The target is the contractile injection system tube protein N-terminal domain-containing protein from a Planctomycetota bacterium.

Target sequence: MQENLNELVKAELTHLDTLETVTVDWNPNKYTVSKRRQLTAAGMRGASPAPCEEHFSTQLFLDSTRRAPQERNLRELAQKLEGWMDADSAAGLPPRIVFLWGPFRFAGYIEQLDEEWVRFDPDGTPVRGFIQLQMRG

Starting minibinder sequence: SEELYELKKKIVKKKFDEIEESAKDIAEDAKVLGKEYAQRVKENLEAEMNGVVKQEFGVGNSPKDREELKKQYPDVYEMVEKMKEEILGLFD

Here is the predicted structure of the unmutated complex.
């Protein structure tokens, strides 16, 4: 008889160059994938079709109140994600990021992070909040 | 077979108890932050509980899935519905 044999699969974000990973405390309640192909006049005449545009969005709920003290500061997690939006290669492109949750994978770039902090320790450290994440494939 | 069923039921109960413990602290914030916050968090908590049930019993939370759970595993269905109501009710 085994306890904790099947841990719930959690969503995670991974920086593909460094393999650094951020794992959520709570899985999202939903996510949205948007895929659009624009047909051009050349494509209608038998040329190759235009590439598809892909977008992904979800809301992350973050709660560090039960974490060890050194892991409580959610601004550090948020600053890591903000840094993943910056260009850091010789080509001047931001890194590719993968959102992974079970069988679902979306690879692309973080386009937008909206942060909302709702609970703070007495020293002002945010310990509960939301991040709205938008990515482009 | 019956022993495996009882083990899975125990696992779901234990994980729901852990979720409830976290939810009690989270729900205290709802008294100040209001019902929009409460609703957003309830949705995440419910998704987590649904994921636990799906992982152990292979059943989701669509109306068809809930009917199947009720028919095949009626005591698990009743436990899950009762605990969801108790946990989500913390945000009333």
């Amino acid at each position: 008889m085994q306890e904790n044999l099947n841990e719930l699969v959690k969503a995670e974000l991974t920086h593909l160059d460094t393999l650094e990973t951020v794992t959520v405390d709570w899985n999202p309640n939903k996510y949205t994938v948007s895929k659009r192909r624009q047909l051009t006049a050349a494509g209608m005449r038998g040329a190759s079709p235009a590439p598809c545009e892909e977008h992904f969005s979800t809301q992350l709920f973050l709660d560090s109140t039960r974490r060890a003290p050194q892991e409580r500061n959610l601004r550090e997690l948020a600053q890591k994600l903000e840094g993943w939006m910056d260009a850091d290669s010789a080509a001047g492109l931001p890194p590719r990021i993968v959102f992974l949750w079970g069988p679902f994978r979306f690879a692309g770039y973080i386009e937008q992070l909206d942060e909302e902090w709702v609970r703070f320790d007495p020293d002002g450290t945010p310990v509960r909040g939301f991040i709205q994440l938008q990515m482009r494939g | 077979s019956e022993e495996l069923y009882e083990l899975k039921k125990k696992i779901v109960k234990k994980k729901f108890d852990e979720i409830e413990e976290s939810a009690k602290d989270i729900a205290e914030d709802a008294k100040v932050l209001g019902k929009e916050y409460a609703q957003r968090v309830k949705e995440n908590l419910e998704a987590e509980m649904n994921g636990v049930v799906k992982q152990e019993f292979g059943v989701g939370n669509s109306p068809k899935d809930r009917e199947e759970l009720k028919k095949q595993y009626p005591d698990v269905y009743e436990m899950v519905e009762k605990m969801k109501e108790e946990i989500l009710g913390l945000f009333d």

Every structure and every effect on binding described here is predicted by computation, and none has been measured.

## Mutant 1: p.Glu48Gly

The starting design serves as the first reference, the best design so far. The substitution p.Glu48Gly removes a side chain from binder helix 2 that lies against the target's Leu8 and Trp26, forms a salt bridge with its Lys10 and hydrogen-bonds to the backbone of its Asn27.

The mutant is predicted to bind far worse and is dropped. No reliable bound arrangement emerges. Glycine can replace none of the side chain's interactions and also tends to destabilize helices, so both effects probably contribute.

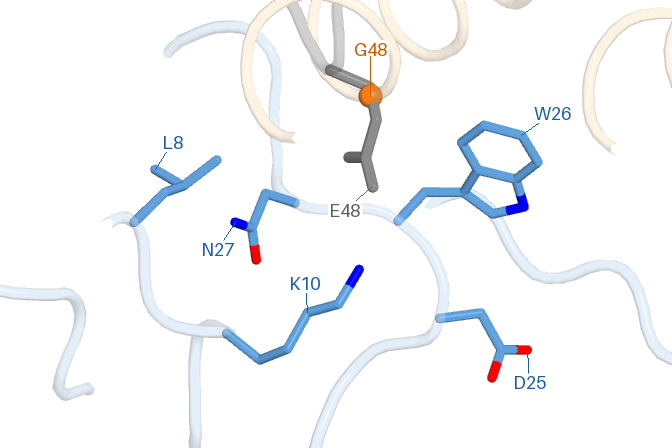
The p.Glu48Gly site, with the old side chain in gray, the new residue in orange and target Leu8, Lys10, Trp26 and Asn27 in blue. Dashes in these pictures mark polar contacts in a single prediction; the text follows the consensus of the predictions, so the two can differ.

## Mutant 2: p.Asn50Asp

The substitution p.Asn50Asp puts a negative charge on helix 2, at a position with no lasting contact to the target.

Predicted affinity is about the same, and the reference stays. Asp50 is likewise unengaged, which probably explains the tolerance. Elsewhere, binder Tyr37 loses contact with target Val118 at no evident cost.

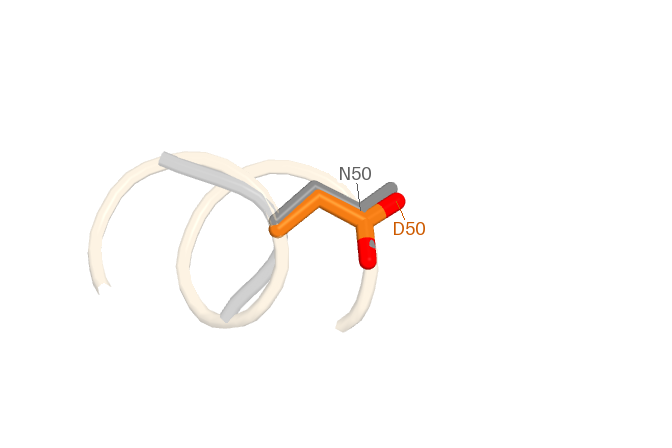
The p.Asn50Asp site, with no target residue near enough to draw.

## Mutant 3: p.Arg40Met

Binder Arg40, on helix 2, hydrogen-bonds to target Gln59, pairs with the charge of target Glu116 and rests on target Phe130. With p.Arg40Met the side chain remains long but becomes neutral.

This mutant is predicted to bind worse and is not kept. Its placement on the target is uncertain. Methionine could in principle cover an aromatic ring, so the likely loss is arginine's charged, hydrogen-bonding tip.

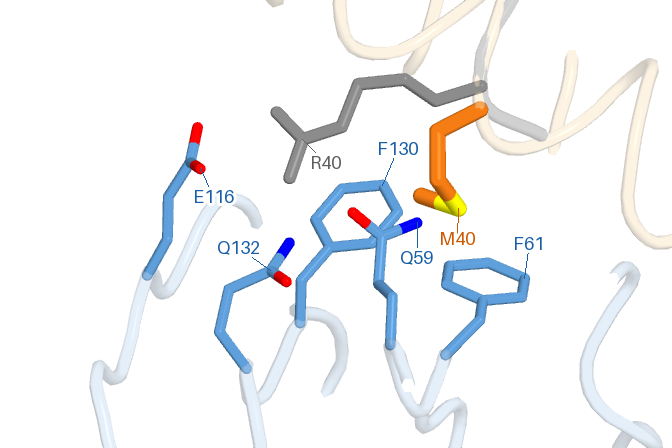
The p.Arg40Met mutant laid onto the earlier design's pose, near target Gln59, Glu116 and Phe130.

## Mutant 4: p.Glu43Gln

The substitution p.Glu43Gln neutralizes a helix 2 residue that touches and hydrogen-bonds to target Asn29.

Predicted binding is essentially unchanged, so the reference stands. Gln43 keeps both interactions, and binder Glu56 gains a contact with target Asn6. An asparagine partner can hydrogen-bond to either an amide or a carboxylate, so the negative charge appears dispensable.

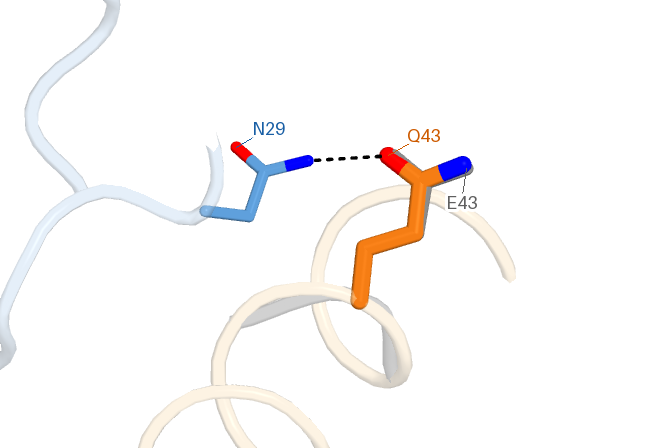
The p.Glu43Gln site beside target Asn29.

## Mutant 5: p.Ser22Leu

On helix 1, the small side chain of Ser22 sits against target Trp26. The substitution p.Ser22Leu makes it larger and nonpolar.

Predicted affinity is lower, and the mutant is set aside. The model finds no dependable way to dock it. Leucine often suits a tryptophan neighbor, but this spot also borders the target's polar Asp63, Thr65 and Arg66, where a branched hydrocarbon may fit poorly.

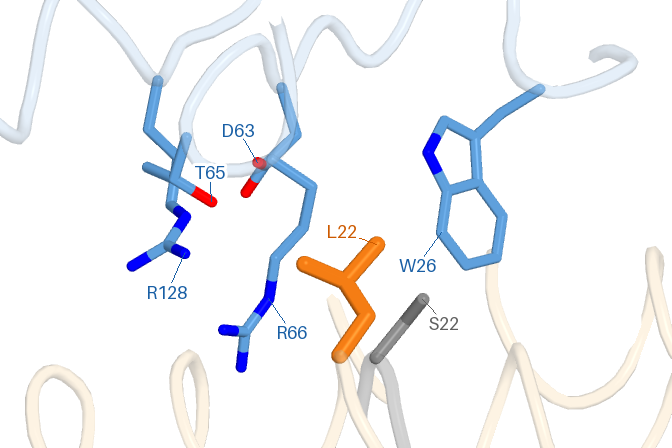
The p.Ser22Leu site among target Trp26, Asp63, Thr65, Arg66 and Arg128.

## Mutant 6: p.Leu7Ile

The substitution p.Leu7Ile changes the branching of a helix 1 side chain that has no steady partner on the target.

The mutant is predicted to bind about as well as the reference, which is retained. Ile7 finds no partner either, as might be expected of a conservative swap outside the main interface. The contact between binder Tyr37 and target Val118 again disappears.

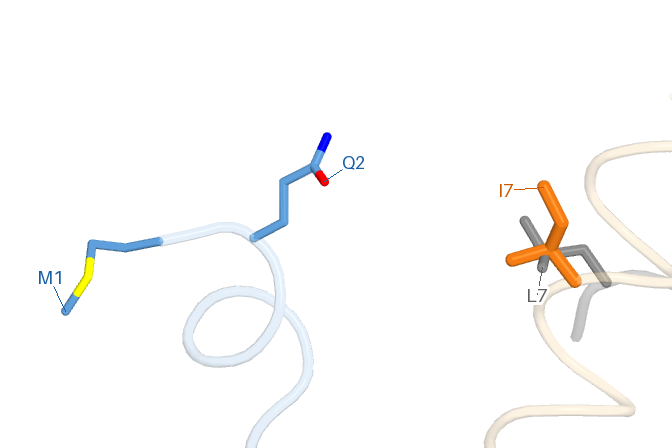
The p.Leu7Ile site near target Met1 and Gln2.

## Mutant 7: p.Lys15Leu

Lys15, on helix 1, donates a hydrogen bond to the backbone of Asn6 in the target's N-terminal loop. The substitution p.Lys15Leu replaces it with a shorter, nonpolar side chain.

The mutant is predicted to bind far better and becomes the reference. Leu15 lies against target Glu7, and binder Val52 now reaches target Leu8, while binder Asn44 gives up its hydrogen bond to the target's Asn27 backbone. The loop plausibly settles better on a nonpolar surface than against a flexible, charged lysine, whose exposed hydrogen bond may have been worth little.

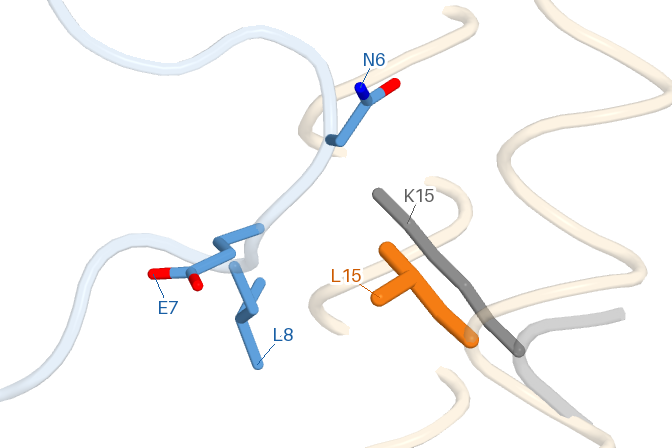
The p.Lys15Leu site beside target Asn6, Glu7 and Leu8.

## Mutant 8: p.Tyr37Asp

The ring of Tyr37, on helix 2, covers Val118 and Phe130 on the target's strands. In its place, p.Tyr37Asp puts a short acid.

Predicted affinity is far lower, and the substitution is discarded. Asp37 loses the ring's packing and brings a negative charge close to target Glu116. Binder Asp25 also loses its salt bridges to target Arg119 and Arg128, touching target Arg66 instead, and binder Ile26 leaves target Trp26. Lost nonpolar cover and charge repulsion together probably unsettle this side of the interface.

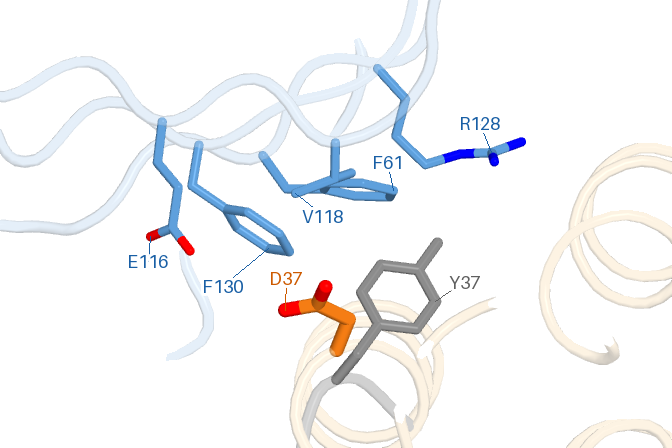
The p.Tyr37Asp site with target Glu116, Val118 and Phe130.

## Mutant 9: p.Ser1Gly

The substitution p.Ser1Gly trims the binder's first residue, which lies in a loop and makes no persistent target contact.

There is no appreciable change in predicted affinity, and the reference carries on. Gly1 also stays clear of the target. Binder Ile11 shifts from target Leu5 to Asn6, and binder Ile26 loses contact with target Trp26, with no obvious link to so distant a change.

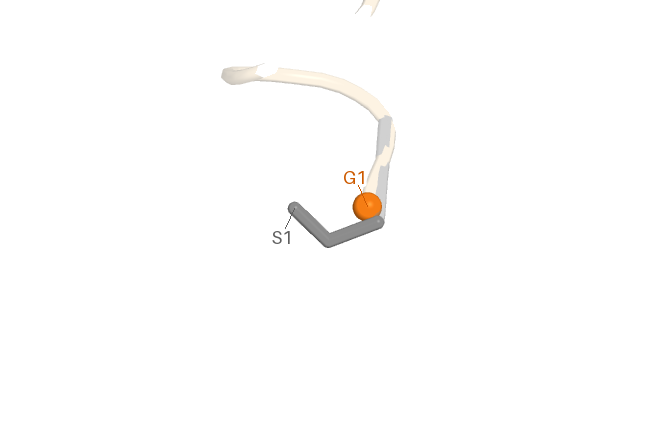
The p.Ser1Gly site, with no target residue within drawing range.

## Mutant 10: p.Glu21Lys + p.Leu33Glu + p.Tyr37Phe

This mutant combines p.Glu21Lys + p.Leu33Glu + p.Tyr37Phe. In the reference, Glu21 on helix 1 only grazes target Arg66, Leu33 on the same helix rests on target Val118, and Tyr37 covers target Val118 and Phe130.

The combination is predicted to bind worse, and none of it is kept. Lys21 lies against the like-charged Arg66, Glu33 places an acid on the nonpolar Val118, and Phe37 preserves the ring's contacts. Binder Glu18 gains a salt bridge and binder Ser22 a hydrogen bond to target Arg66, and binder Asp29 leans on target Arg128, evidently without making up the loss. The two new charges are the likelier culprits, but no substitution is tested alone.

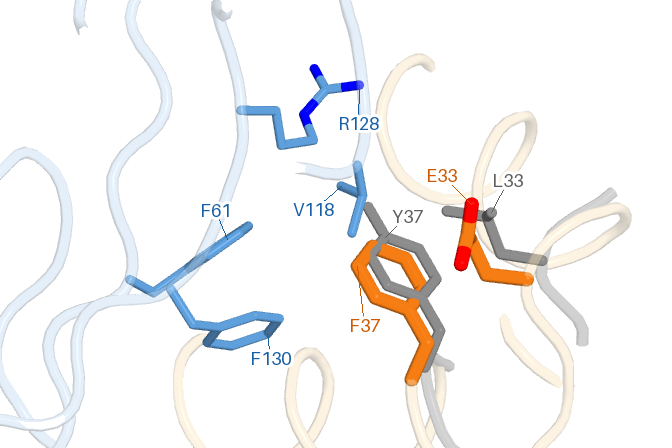
The p.Tyr37Phe and p.Leu33Glu sites with target Phe61, Val118, Arg128 and Phe130.

## Mutant 11: p.Arg40Leu

The substitution p.Arg40Leu puts a branched, nonpolar residue where arginine engages target Gln59, Glu116 and Phe130.

With this change the binder is predicted to bind far worse, so Arg40 stays. The complex adopts a different pose, with Leu40 against target Trp26, Pro28, Asn29 and Phe61. Both leucine and methionine fall short here, which suggests that arginine's polar interactions help fix the binder's position.

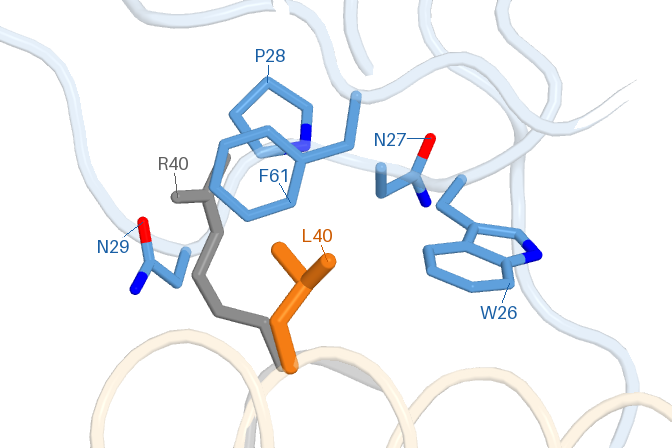
The p.Arg40Leu site with the old binder laid onto the new pose, near target Trp26, Pro28, Asn29 and Phe61.

## Mutant 12: p.Glu6Lys + p.Glu43Lys + p.Glu56Leu

Three binder glutamates change in p.Glu6Lys + p.Glu43Lys + p.Glu56Leu. Glu6, on helix 1, has no steady target contact. On helix 2, Glu43 now only brushes target Asn29, and Glu56 makes marginal contact with target Leu5.

Predicted affinity is higher, and the mutant becomes the reference with all three substitutions. Lys6 remains unengaged, Lys43 lies along Asn29, and Leu56 meets Leu5. Binder Asn44 also gains a hydrogen bond to target Asn29. Pairing two leucines is chemically sensible, and a less negative binder may suit the target's acidic N-terminal region, but the gain cannot be assigned to any one change.

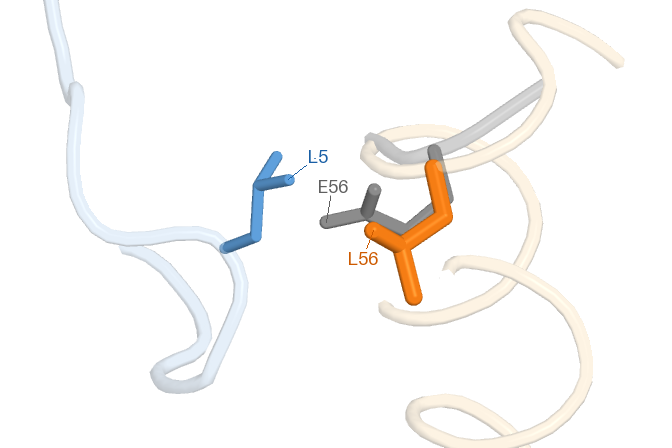
The p.Glu56Leu site beside target Leu5.

## Mutant 13: p.Asn44Val

Asn44, on helix 2, hydrogen-bonds to target Asn29 and touches target Phe61. The substitution p.Asn44Val exchanges its amide for a compact hydrocarbon.

The mutant is predicted to bind better and takes over as the reference. Val44 contacts both Trp26 and Phe61 of the target, although the hydrogen bond is gone and binder Ile26 no longer touches Trp26. Covering these rings with a nonpolar group probably outweighs the bond, since an amide is costly to bury.

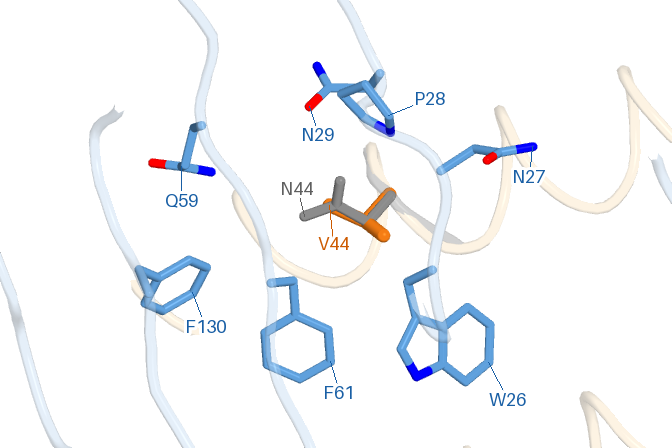
The p.Asn44Val site with target Trp26, Asn29 and Phe61.

## Mutant 14: p.Glu21Phe

In this reference, binder Glu21 rests against target Arg66. The substitution p.Glu21Phe replaces the acid with an aromatic ring.

Predicted affinity holds level, and the reference is unchanged. Phe21 lies against Arg66 too. Arginine can associate with either a carboxylate or a ring, so this may be an even trade.

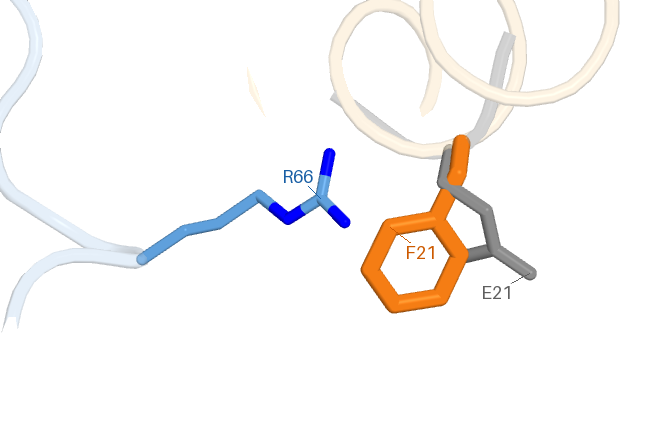
The p.Glu21Phe site beside target Arg66.

## Mutant 15: p.Lys10Ala + p.Glu36Asp + p.Glu85Lys

The substitutions p.Lys10Ala + p.Glu36Asp + p.Glu85Lys fall on binder helices 1, 2 and 4, respectively. None of the original residues holds a contact with the target.

The mutant is predicted to bind much as the reference does and is not adopted. The replacements are equally unengaged, and the only addition is binder Ile26 touching target Asp63. These positions seem to matter little, though opposing effects could cancel.

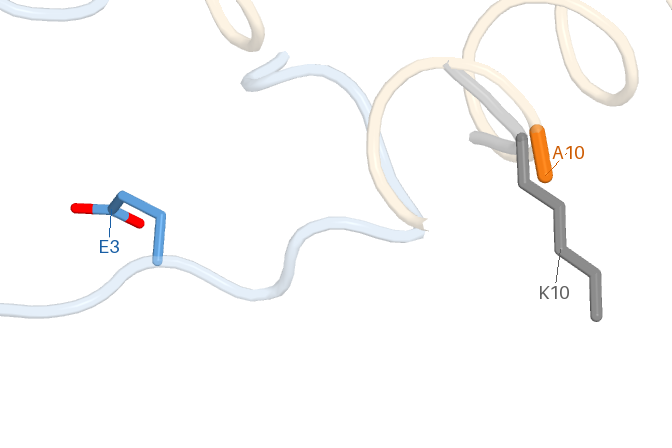
The p.Lys10Ala site near target Glu3.

## Mutant 16: p.Ile11Thr + p.Ile19Asn + p.Ser22Asn

Helix 1 receives p.Ile11Thr + p.Ile19Asn + p.Ser22Asn. In the reference, Ile11 contacts target Leu5 and Asn6, while Ile19 and Ser22 both lie against target Trp26.

Predicted affinity is comparable, so the reference remains. Thr11 keeps both contacts and adds a hydrogen bond to the Leu5 backbone. Both asparagines stay on Trp26, and Asn22 hydrogen-bonds to target Arg66. Binder Leu4, Leu7 and Lys8 also gather around target Leu5. The new interactions may offset the loss of nonpolar surface, and the tolerance of Asn22 hints that leucine's problem there involves polarity or shape more than size alone.

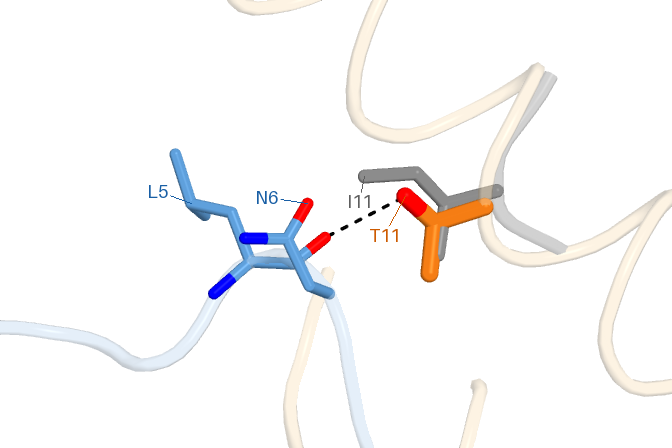
The p.Ile11Thr site beside target Leu5 and Asn6.

## The resulting design

The best design overall is mutant 13, which carries p.Glu6Lys + p.Lys15Leu + p.Glu43Lys + p.Asn44Val + p.Glu56Leu. It is predicted to bind far better than the starting design, with a confidently modelled interface. Leu15 and Leu56 show no steady target contact in this final model, so the contacts seen when they were introduced may not fully explain the gains.

Final sequence: SEELYKLKKKIVKKLFDEIEESAKDIAEDAKVLGKEYAQRVKKVLEAEMNGVVKQLFGVGNSPKDREELKKQYPDVYEMVEKMKEEILGLFD

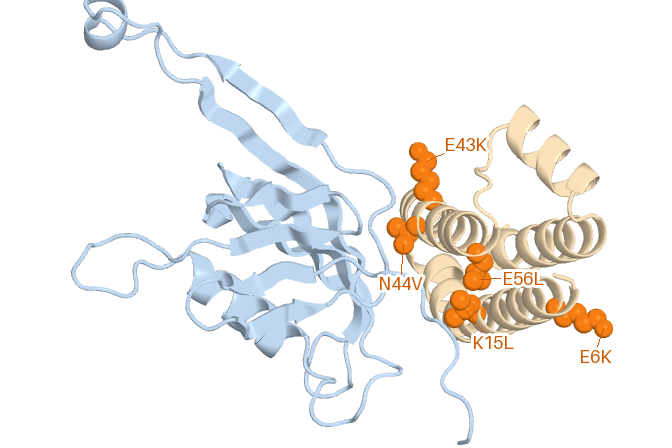
The whole final complex, with the target in pale blue, the binder in pale orange and side chains that differ from the start as orange spheres.

## What this target wants from a binder

The predictions favor nonpolar cover for the target's Trp26 and Phe61, supplied by binder Ile19, Ile26, Val41, Val44 and Leu45. They also favor keeping Leu33 and an aromatic ring at binder position 37 over target Val118 and Phe130. Toward the target's N-terminal loop, leucine is preferred to lysine at binder position 15, with Ile11 and Val52 providing further packing.

Around this core, the predictions favor specific charges: binder Arg40 for target Gln59 and Glu116, and binder Glu48 for target Lys10 and the Asn27 backbone. Binder Asp25 and Asp29 pair with target Arg119 and Arg128, and binder Gln55 hydrogen-bonds to the target backbone at Glu7 and Val9, although these three are never substituted. Binder position 22 appears to suit a small or modestly sized polar residue, while position 43 accepts varied polar side chains and position 21 an acid or a ring.

The predictions argue against glycine at binder position 48, a nonpolar replacement for Arg40, leucine at 22 and an acid at 37. With less certainty, they also argue against a positive charge facing target Arg66 and an acid facing target Val118.